# Designing a nanobody against Deinococcus glutaredoxin 2

The target is glutaredoxin 2 from Deinococcus: MTDSAAAPLPSTPLIPVFYTRASCKLCQQAEALLRAWEVPFQRVDIAGDEDLIARYGHHVPVLTLPLPGGERTLHRGPLTRSSLPALQLRLIRLRRELSSAPRQLH

The starting nanobody, numbered sequentially like the target: EVQLVESGGGLVQPGGSLRLSCAASGRTLLYYMTAWFRQAPGQEREFVAGILGVSGHTLYADSVRGRFTNSRDNSKNTLYLQMNSLRAEDTAVYYCAATERSLSPSEFRPENFDYWGQGTLVTVSS

Computed backbone of the complex, before any changes:
């Protein structure tokens, strides 16, 4: 197997997307827990975009992991301290799946 | 630090199509909020299309929705703007831009973006 010497960018780990909206108390609580547990995420406020509001507006807070086949939901709704260990284990598992390469390496 | 280079601009007739590219180097664009802006002569830069970071969710100005398609190829670290059904009012210099800041959809304005390409000219004329 040969690595491409012309690869344009280094590989970076995927981090979760945290969908939220202003004045959502459950979202604020979930965000504080994620920060306290040092779970990395990219925050996306859904306000101002009709597609995001339609998809997530009644479900925030929502945490997803973007994957080549589409976003995988990691957690939807209120986040509690009991949610975090399972969330971290799911992140570890999904990231191991990505690092195992997509299908076959020939 | 990321560097951005646009290409693909040119002269096209009304109703025609053109595809712009924005090649990035230095850093992956995956986590950047990225956008296309355009500036017609004598006008302020205006938002055209954007991508909300790692989510890949796309945003469009109302004036281009349905005619333009914004996308990102992470393996090539390149943004694309497919422009269909072009009109004379689409004539402008098109810029790609990026920022590490977390932006809401309403914050996709030129002052919130740190990195800019040099621009590529699109002229729609018969």

Each effect described here rests on how a computer model rates a predicted interface, so structures and outcomes alike are calculated rather than measured.

## CDR1 and CDR2 along the target's Gln42 strand and nearby loop

What happens when M33Q puts a polar amide in place of a methionine in the binder's CDR1? The mutant ranks lower than the starting design. Met33 rests against the target's Gln42, whereas Gln33 only grazes it, and the binder's Pro105 also loses contact with the target's Gly48. The two side chains are similar in length, which suggests that a nonpolar surface serves better here than an amide. The starting design remains the current lead.

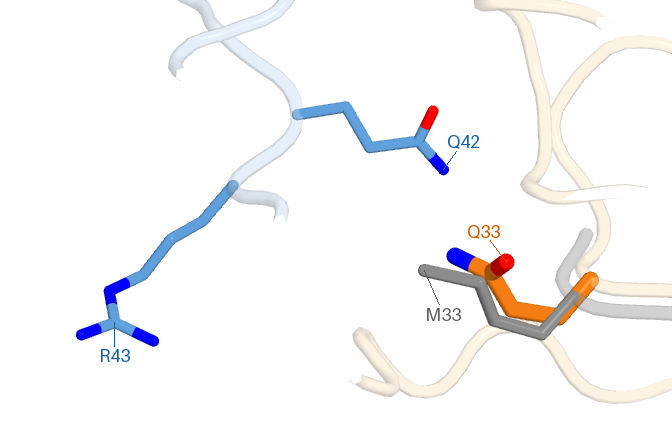
M33Q is shown with the old side chain in gray, the new one in orange, and the target's Gln42 and Arg43 in blue. Dashes in these pictures mark polar contacts in a single prediction; only those that persist from model to model count as bonds in the text.

How does glutamine fare in CDR2, as V54Q? The ranking is essentially unchanged, so valine stays. Val54 lies against the target's Gln42 and Pro66, and its backbone forms a hydrogen bond with Gln42. Gln54 keeps that bond and the Pro66 contact, but trades packing on Gln42 for the target's Leu14 and Ile15, adding a hydrogen bond to the Ile15 backbone. The binder's Leu30 also reaches Leu14. These gains may simply offset the cost of burying a polar group.

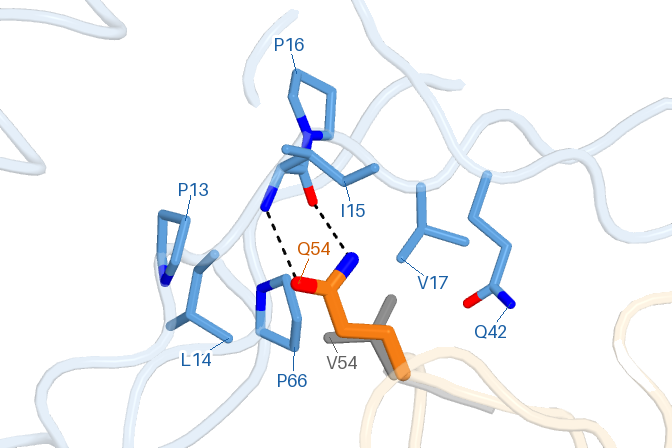
V54Q is shown among the target's Leu14, Ile15, Gln42 and Pro66.

Does T28I, which replaces a hydroxyl in CDR1 with hydrocarbon, make a difference? The mutant ranks about level with the current lead and is not kept. Thr28 touches Leu9 and Thr12 near the target's N-terminus, while Ile28 finds no lasting partner. Since those contacts can vanish at no apparent cost, they probably contribute little.

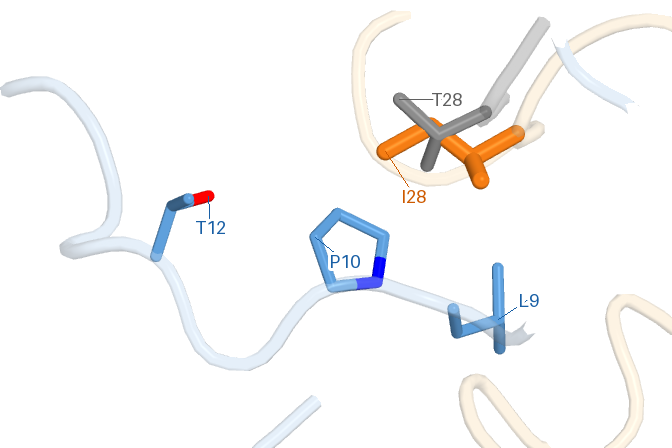
T28I is shown near the target's Leu9, Pro10 and Thr12.

What does proline do in CDR1, as M33P? This substitution is predicted to destabilize the complex, and Met33 stays. The methionine leans on the target's Gln42, but the mutant cannot be placed on the target with confidence, so there are no new contacts to compare. Proline has a short reach, restricts the backbone and lacks an amide hydrogen, any of which could disturb this end of the loop.

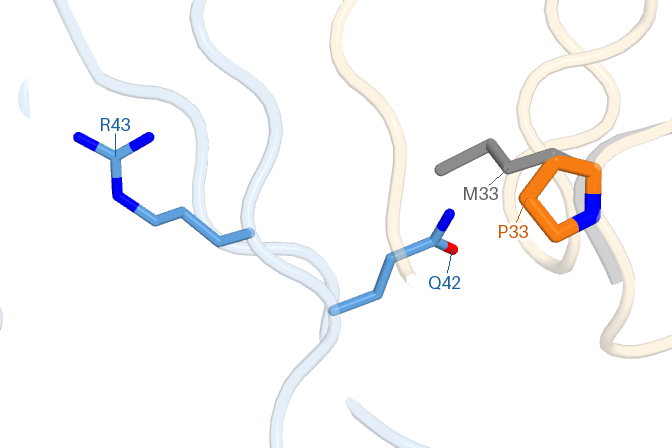
M33P is shown beside the target's Gln42 and Arg43.

Can one aromatic residue stand in for another in CDR1, as in Y31W? The tryptophan mutant ranks lower, so the current lead keeps its tyrosine. Tyr31 packs against the target's Thr12 and Ile15 and forms hydrogen bonds with the backbone of Pro13 and Ile15, while its own backbone bonds to Gln42. Trp31 preserves only the Ile15 packing and the bond to Gln42, and a new contact between the binder's Val54 and the target's Val17 does not make up the difference. The tyrosine hydroxyl seems well placed to meet the target's main chain in a way that the bulkier indole cannot copy.

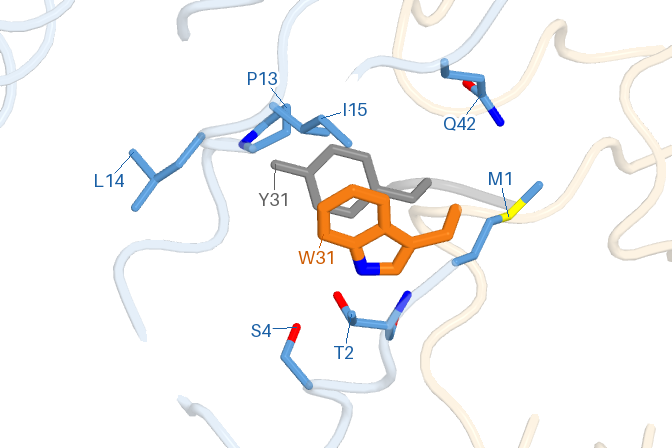
Y31W is shown with target residues including Pro13, Leu14, Ile15 and Gln42.

## CDR2 and CDR3 at the target's Ala47–Asp49 loop

What follows from L59M, an exchange of nonpolar side chains in CDR2? There is no appreciable change in rank, and leucine stays. Leu59 sits against the target's Asp49, which Met59 merely brushes. Neither can form a good hydrogen bond with a carboxylate, so loosening this contact probably sacrifices little.

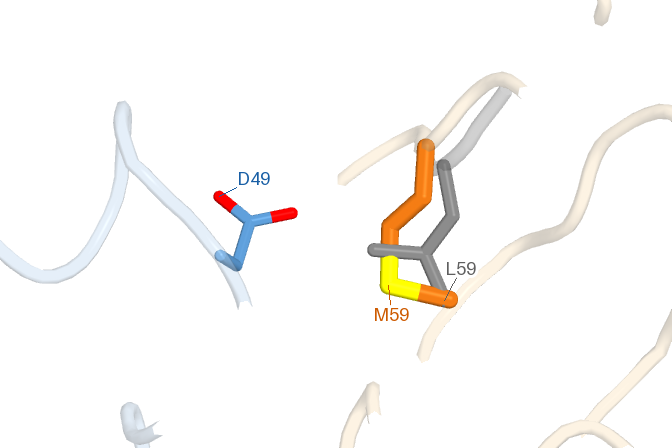
L59M is shown next to the target's Asp49.

What if S106L replaces a small polar residue in CDR3 with a larger nonpolar one? The substitution is predicted to stabilize the complex, and this mutant becomes the current lead. Ser106 has no consistent contact with the target, but Leu106 reaches its Ala47 and Gly48. With only a methyl group and a hydrogen for side chains, these loop residues leave an accessible surface that leucine can plausibly cover and shield from water.

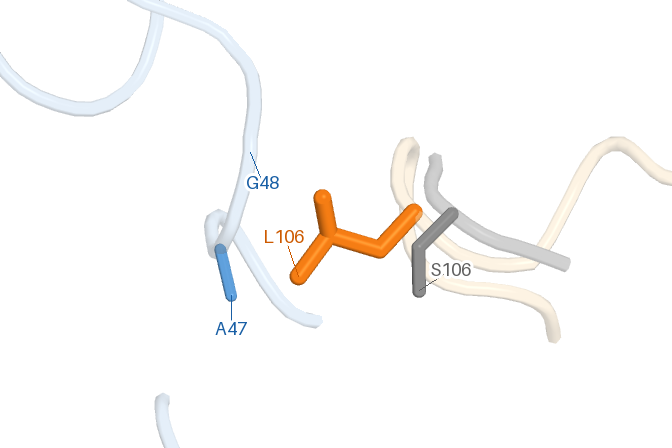
S106L is shown with the target's Ala47 and Gly48.

## Across the Gln42 strand and its flanking loops

How does an aromatic ring fare in CDR1, as M33F? The mutant ranks higher and takes over as the current lead, carrying Leu106 with it. In the preceding lead, Met33 only skims the target's Gln42, Arg43 and Val44. Phe33 settles against Gln42, and the binder's Ser102 gains contact with Arg43. Taken with the glutamine and proline results, this suggests that position 33 favors a large nonpolar side chain, with a rigid, flat ring fitting the strand better than flexible methionine.

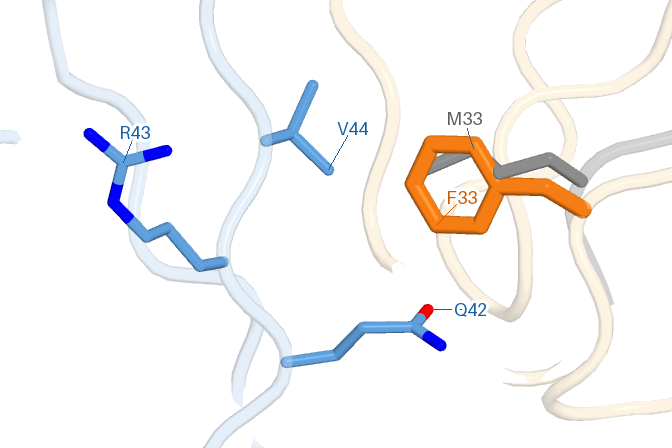
M33F is shown against the target's Gln42, Arg43 and Val44.

What comes of G26Y/L30I/L59H, which changes two positions in CDR1 and one in CDR2? Together they are predicted to stabilize the complex, and all three enter the current lead. Tyr26, like the glycine before it, makes no sustained contact, and Ile30 touches the target's Leu14 just as Leu30 does. His59 keeps the packing against the target's Asp49 and adds a hydrogen bond to it. Elsewhere, the binder's Leu52 now meets the target's Val44, and the binder's Val54 meets Leu14. A histidine donor facing a carboxylate is an appealing explanation, but none of these substitutions is tested alone, so the credit belongs to the set.

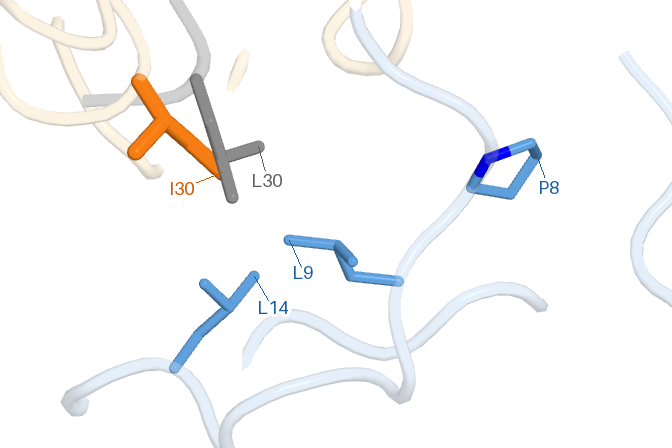
L30I is shown near the target's Pro8, Leu9 and Leu14.

## CDR2 between the target's Gln42 and Asp49

What is the effect of H57Y, which exchanges one polar ring for another in CDR2? The two designs rank about equally, and histidine is retained. Both His57 and Tyr57 form a hydrogen bond with the target's Asp49 and pack against that residue and the target's Leu52, which lies in a helix. A ring bearing a hydrogen bond donor appears to do the job in either form.

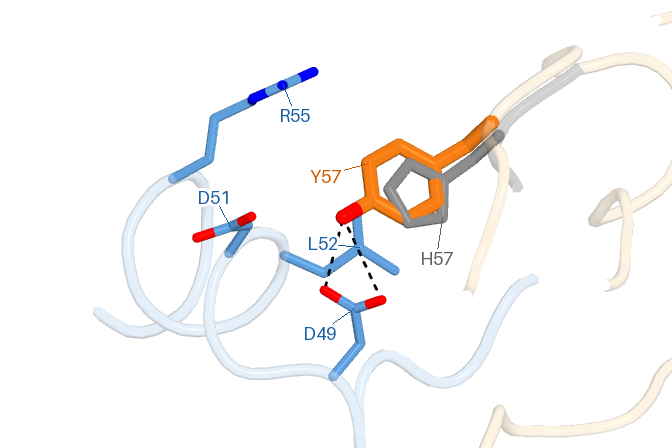
H57Y is shown with the target's Asp49, Asp51, Leu52 and Arg55.

What happens when G53Q gives a CDR2 glycine a side chain? The mutant ranks far lower and is set aside. Gly53 makes only glancing contact with the target's Gln42, and with glutamine there the prediction yields no reliable arrangement of the two proteins. There may be no room for a side chain, or the loop may need a backbone shape that glycine adopts most easily. A residue with little direct contact can evidently still matter.

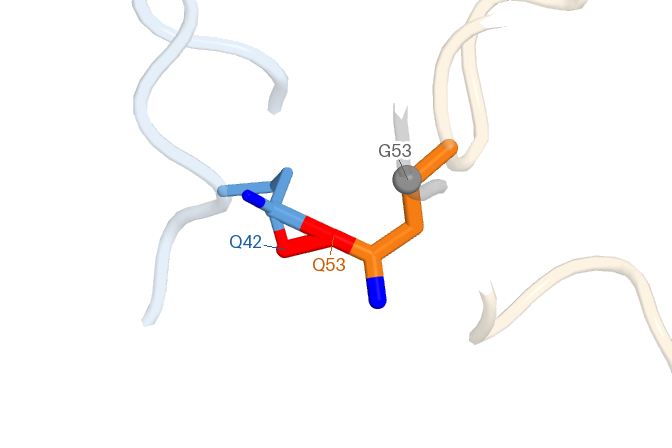
G53Q is shown beside the target's Gln42.

Does trimming a CDR2 threonine with T58A change anything? The predicted stability of the complex is about the same, and the current lead keeps Thr58. Either residue is at most in faint contact with the target's Asp49, so this side chain probably has little role in recognition. The binder's Tyr31 loses its hydrogen bond to the target's Ile15 backbone, without a noticeable penalty.

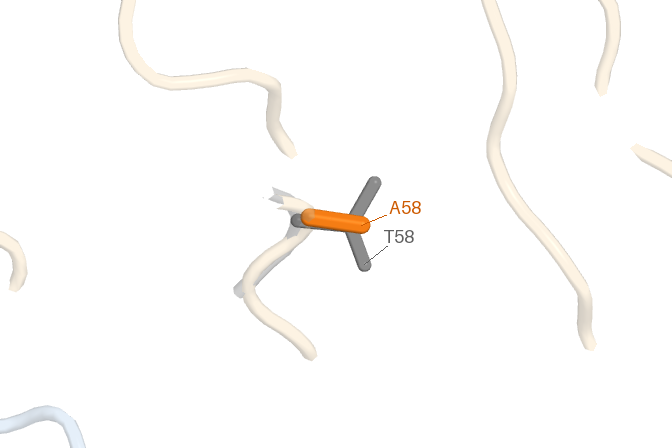
T58A is shown with no target residue close enough to be drawn.

## CDR2 and CDR3 along the target from Arg43 to Leu52

How does L52F/H59D/S104L, spanning CDR2 and CDR3, compare with the current lead? It is predicted to destabilize the complex severely, and none of the three substitutions is kept. In the lead, the binder's Leu52 packs against the target's Val44, His59 bonds to Asp49, and Ser104 lies against Asp45. The mutant has no trustworthy docked position. Phe52 might crowd the strand, Asp59 might repel the target's Asp49, and Leu104 would put a bulky hydrocarbon beside a charge, but their effects cannot be separated.

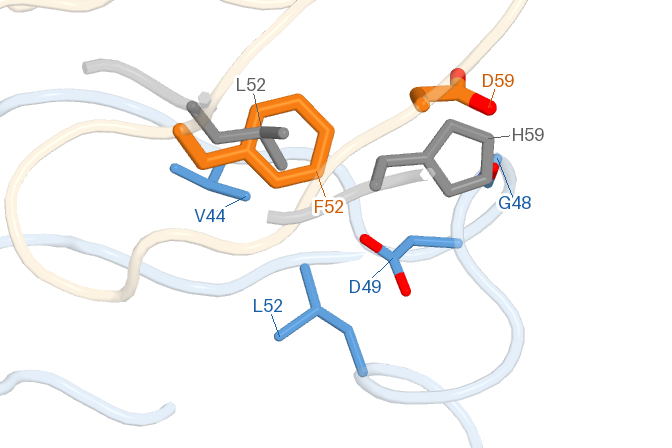
L52F and H59D are shown with the target's Val44, Gly48, Asp49 and Leu52.

What does S102Y do by moving a CDR3 hydroxyl onto a large ring? This mutant ranks well below the current lead, so serine stays. Ser102 touches the target's Arg43 and forms a hydrogen bond with its backbone. Tyr102 packs against Gln42 and Arg43 but loses that bond, probably because its hydroxyl sits too far out. The bond from the binder's Tyr31 to the target's Ile15 also disappears, though T58A loses it without penalty. The poor fit at position 102 is therefore the likelier cause.

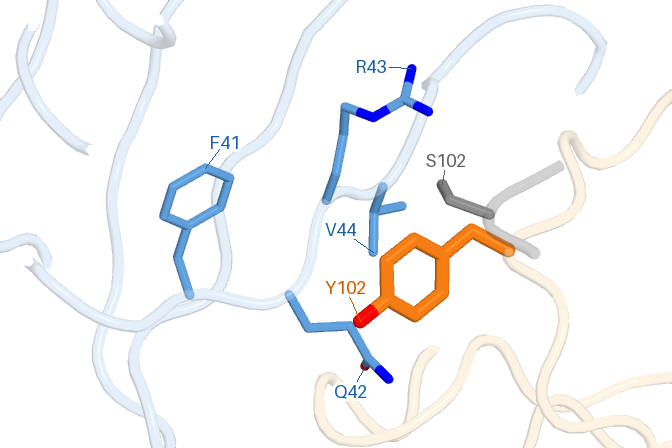
S102Y is shown along the target's Phe41, Gln42, Arg43 and Val44.

With the other substitutions in place, what happens when L106S restores the original CDR3 serine? The reversal ranks lower, and Leu106 is retained. Serine gives up the leucine's contacts with the target's Ala47 and Gly48, and the binder shifts on the target. The binder's Tyr31 loses its bond to Ile15, and its Leu52 parts from Val44. Leucine thus outranks serine in two backgrounds, supporting the idea that it helps hold the nanobody in position.

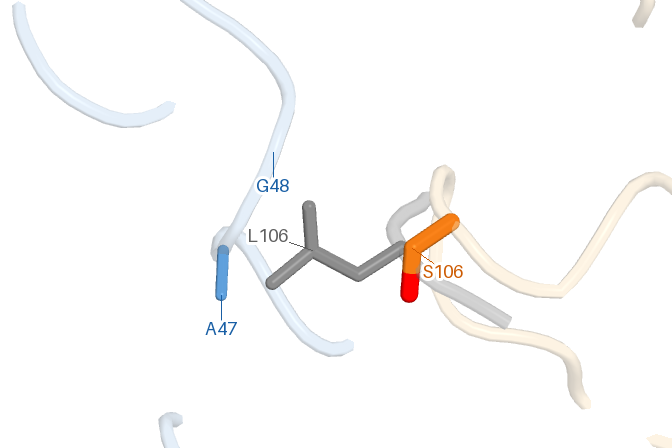
L106S is shown with the target's Ala47 and Gly48.

How does a branched hydrocarbon perform in CDR2, as H57I? A large destabilization is predicted, and the current lead keeps His57. Histidine bonds to the target's Asp49 and packs against both it and the target's Leu52. Ile57 still touches that leucine and reaches the target's Tyr19, but abandons Asp49. The binder shifts, and its His59 loses both its bond and its packing with Asp49. Since tyrosine is tolerated here, the position seems to need a hydrogen bond donor, perhaps on a ring, and nonpolar packing alone falls short.

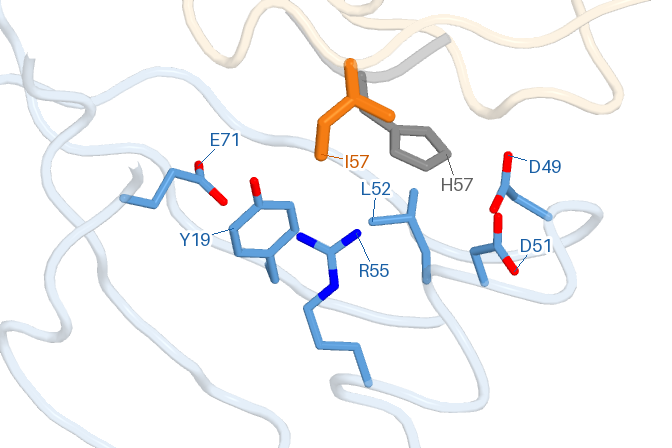
H57I is shown with target residues including Tyr19, Asp49 and Leu52.

## The whole interface

The best design carries G26Y/L30I/M33F/L59H/S106L. It ranks far higher than the starting nanobody, and its interface is predicted with confidence.

Its sequence is: EVQLVESGGGLVQPGGSLRLSCAASYRTLIYYFTAWFRQAPGQEREFVAGILGVSGHTHYADSVRGRFTNSRDNSKNTLYLQMNSLRAEDTAVYYCAATERSLSPLEFRPENFDYWGQGTLVTVSS

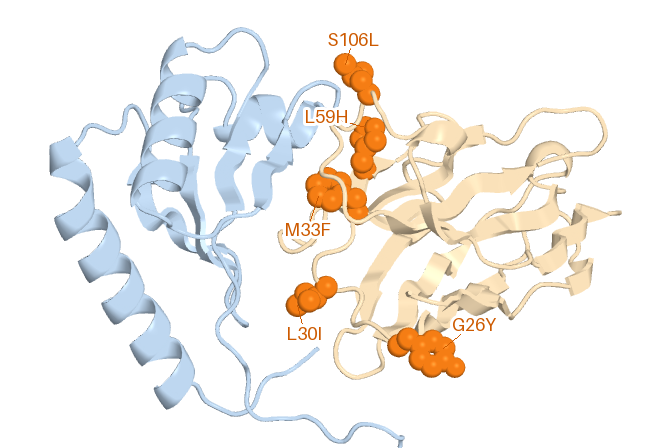
The final complex is shown with the target in pale blue, the binder in pale orange, and the side chains that differ from the start as orange spheres.

Along the target's Gln42–Asp45 strand, the predictions favor phenylalanine at binder position 33, glycine at 53, and a small serine at 102 that can bond to the Arg43 backbone. In the neighboring loop around the target's Ile15, they prefer tyrosine to tryptophan at binder position 31. At the target's Ala47–Asp49 loop, they favor leucine at binder position 106 and a ring with a hydrogen bond donor, histidine or tyrosine, at 57. His59 also bonds to Asp49, though its benefit is seen only in combination.

Binder positions 28, 54 and 58 tolerate the substitutions tried, without gain. The predictions argue against glutamine or proline at 33, added bulk at 53 or 102, serine at 106, a purely nonpolar side chain at 57, and the combination L52F/H59D/S104L. Overall, they favor a binder that lays nonpolar surface over the target's Gln42, Ala47 and Gly48 while keeping polar groups within reach of its exposed backbone and Asp49.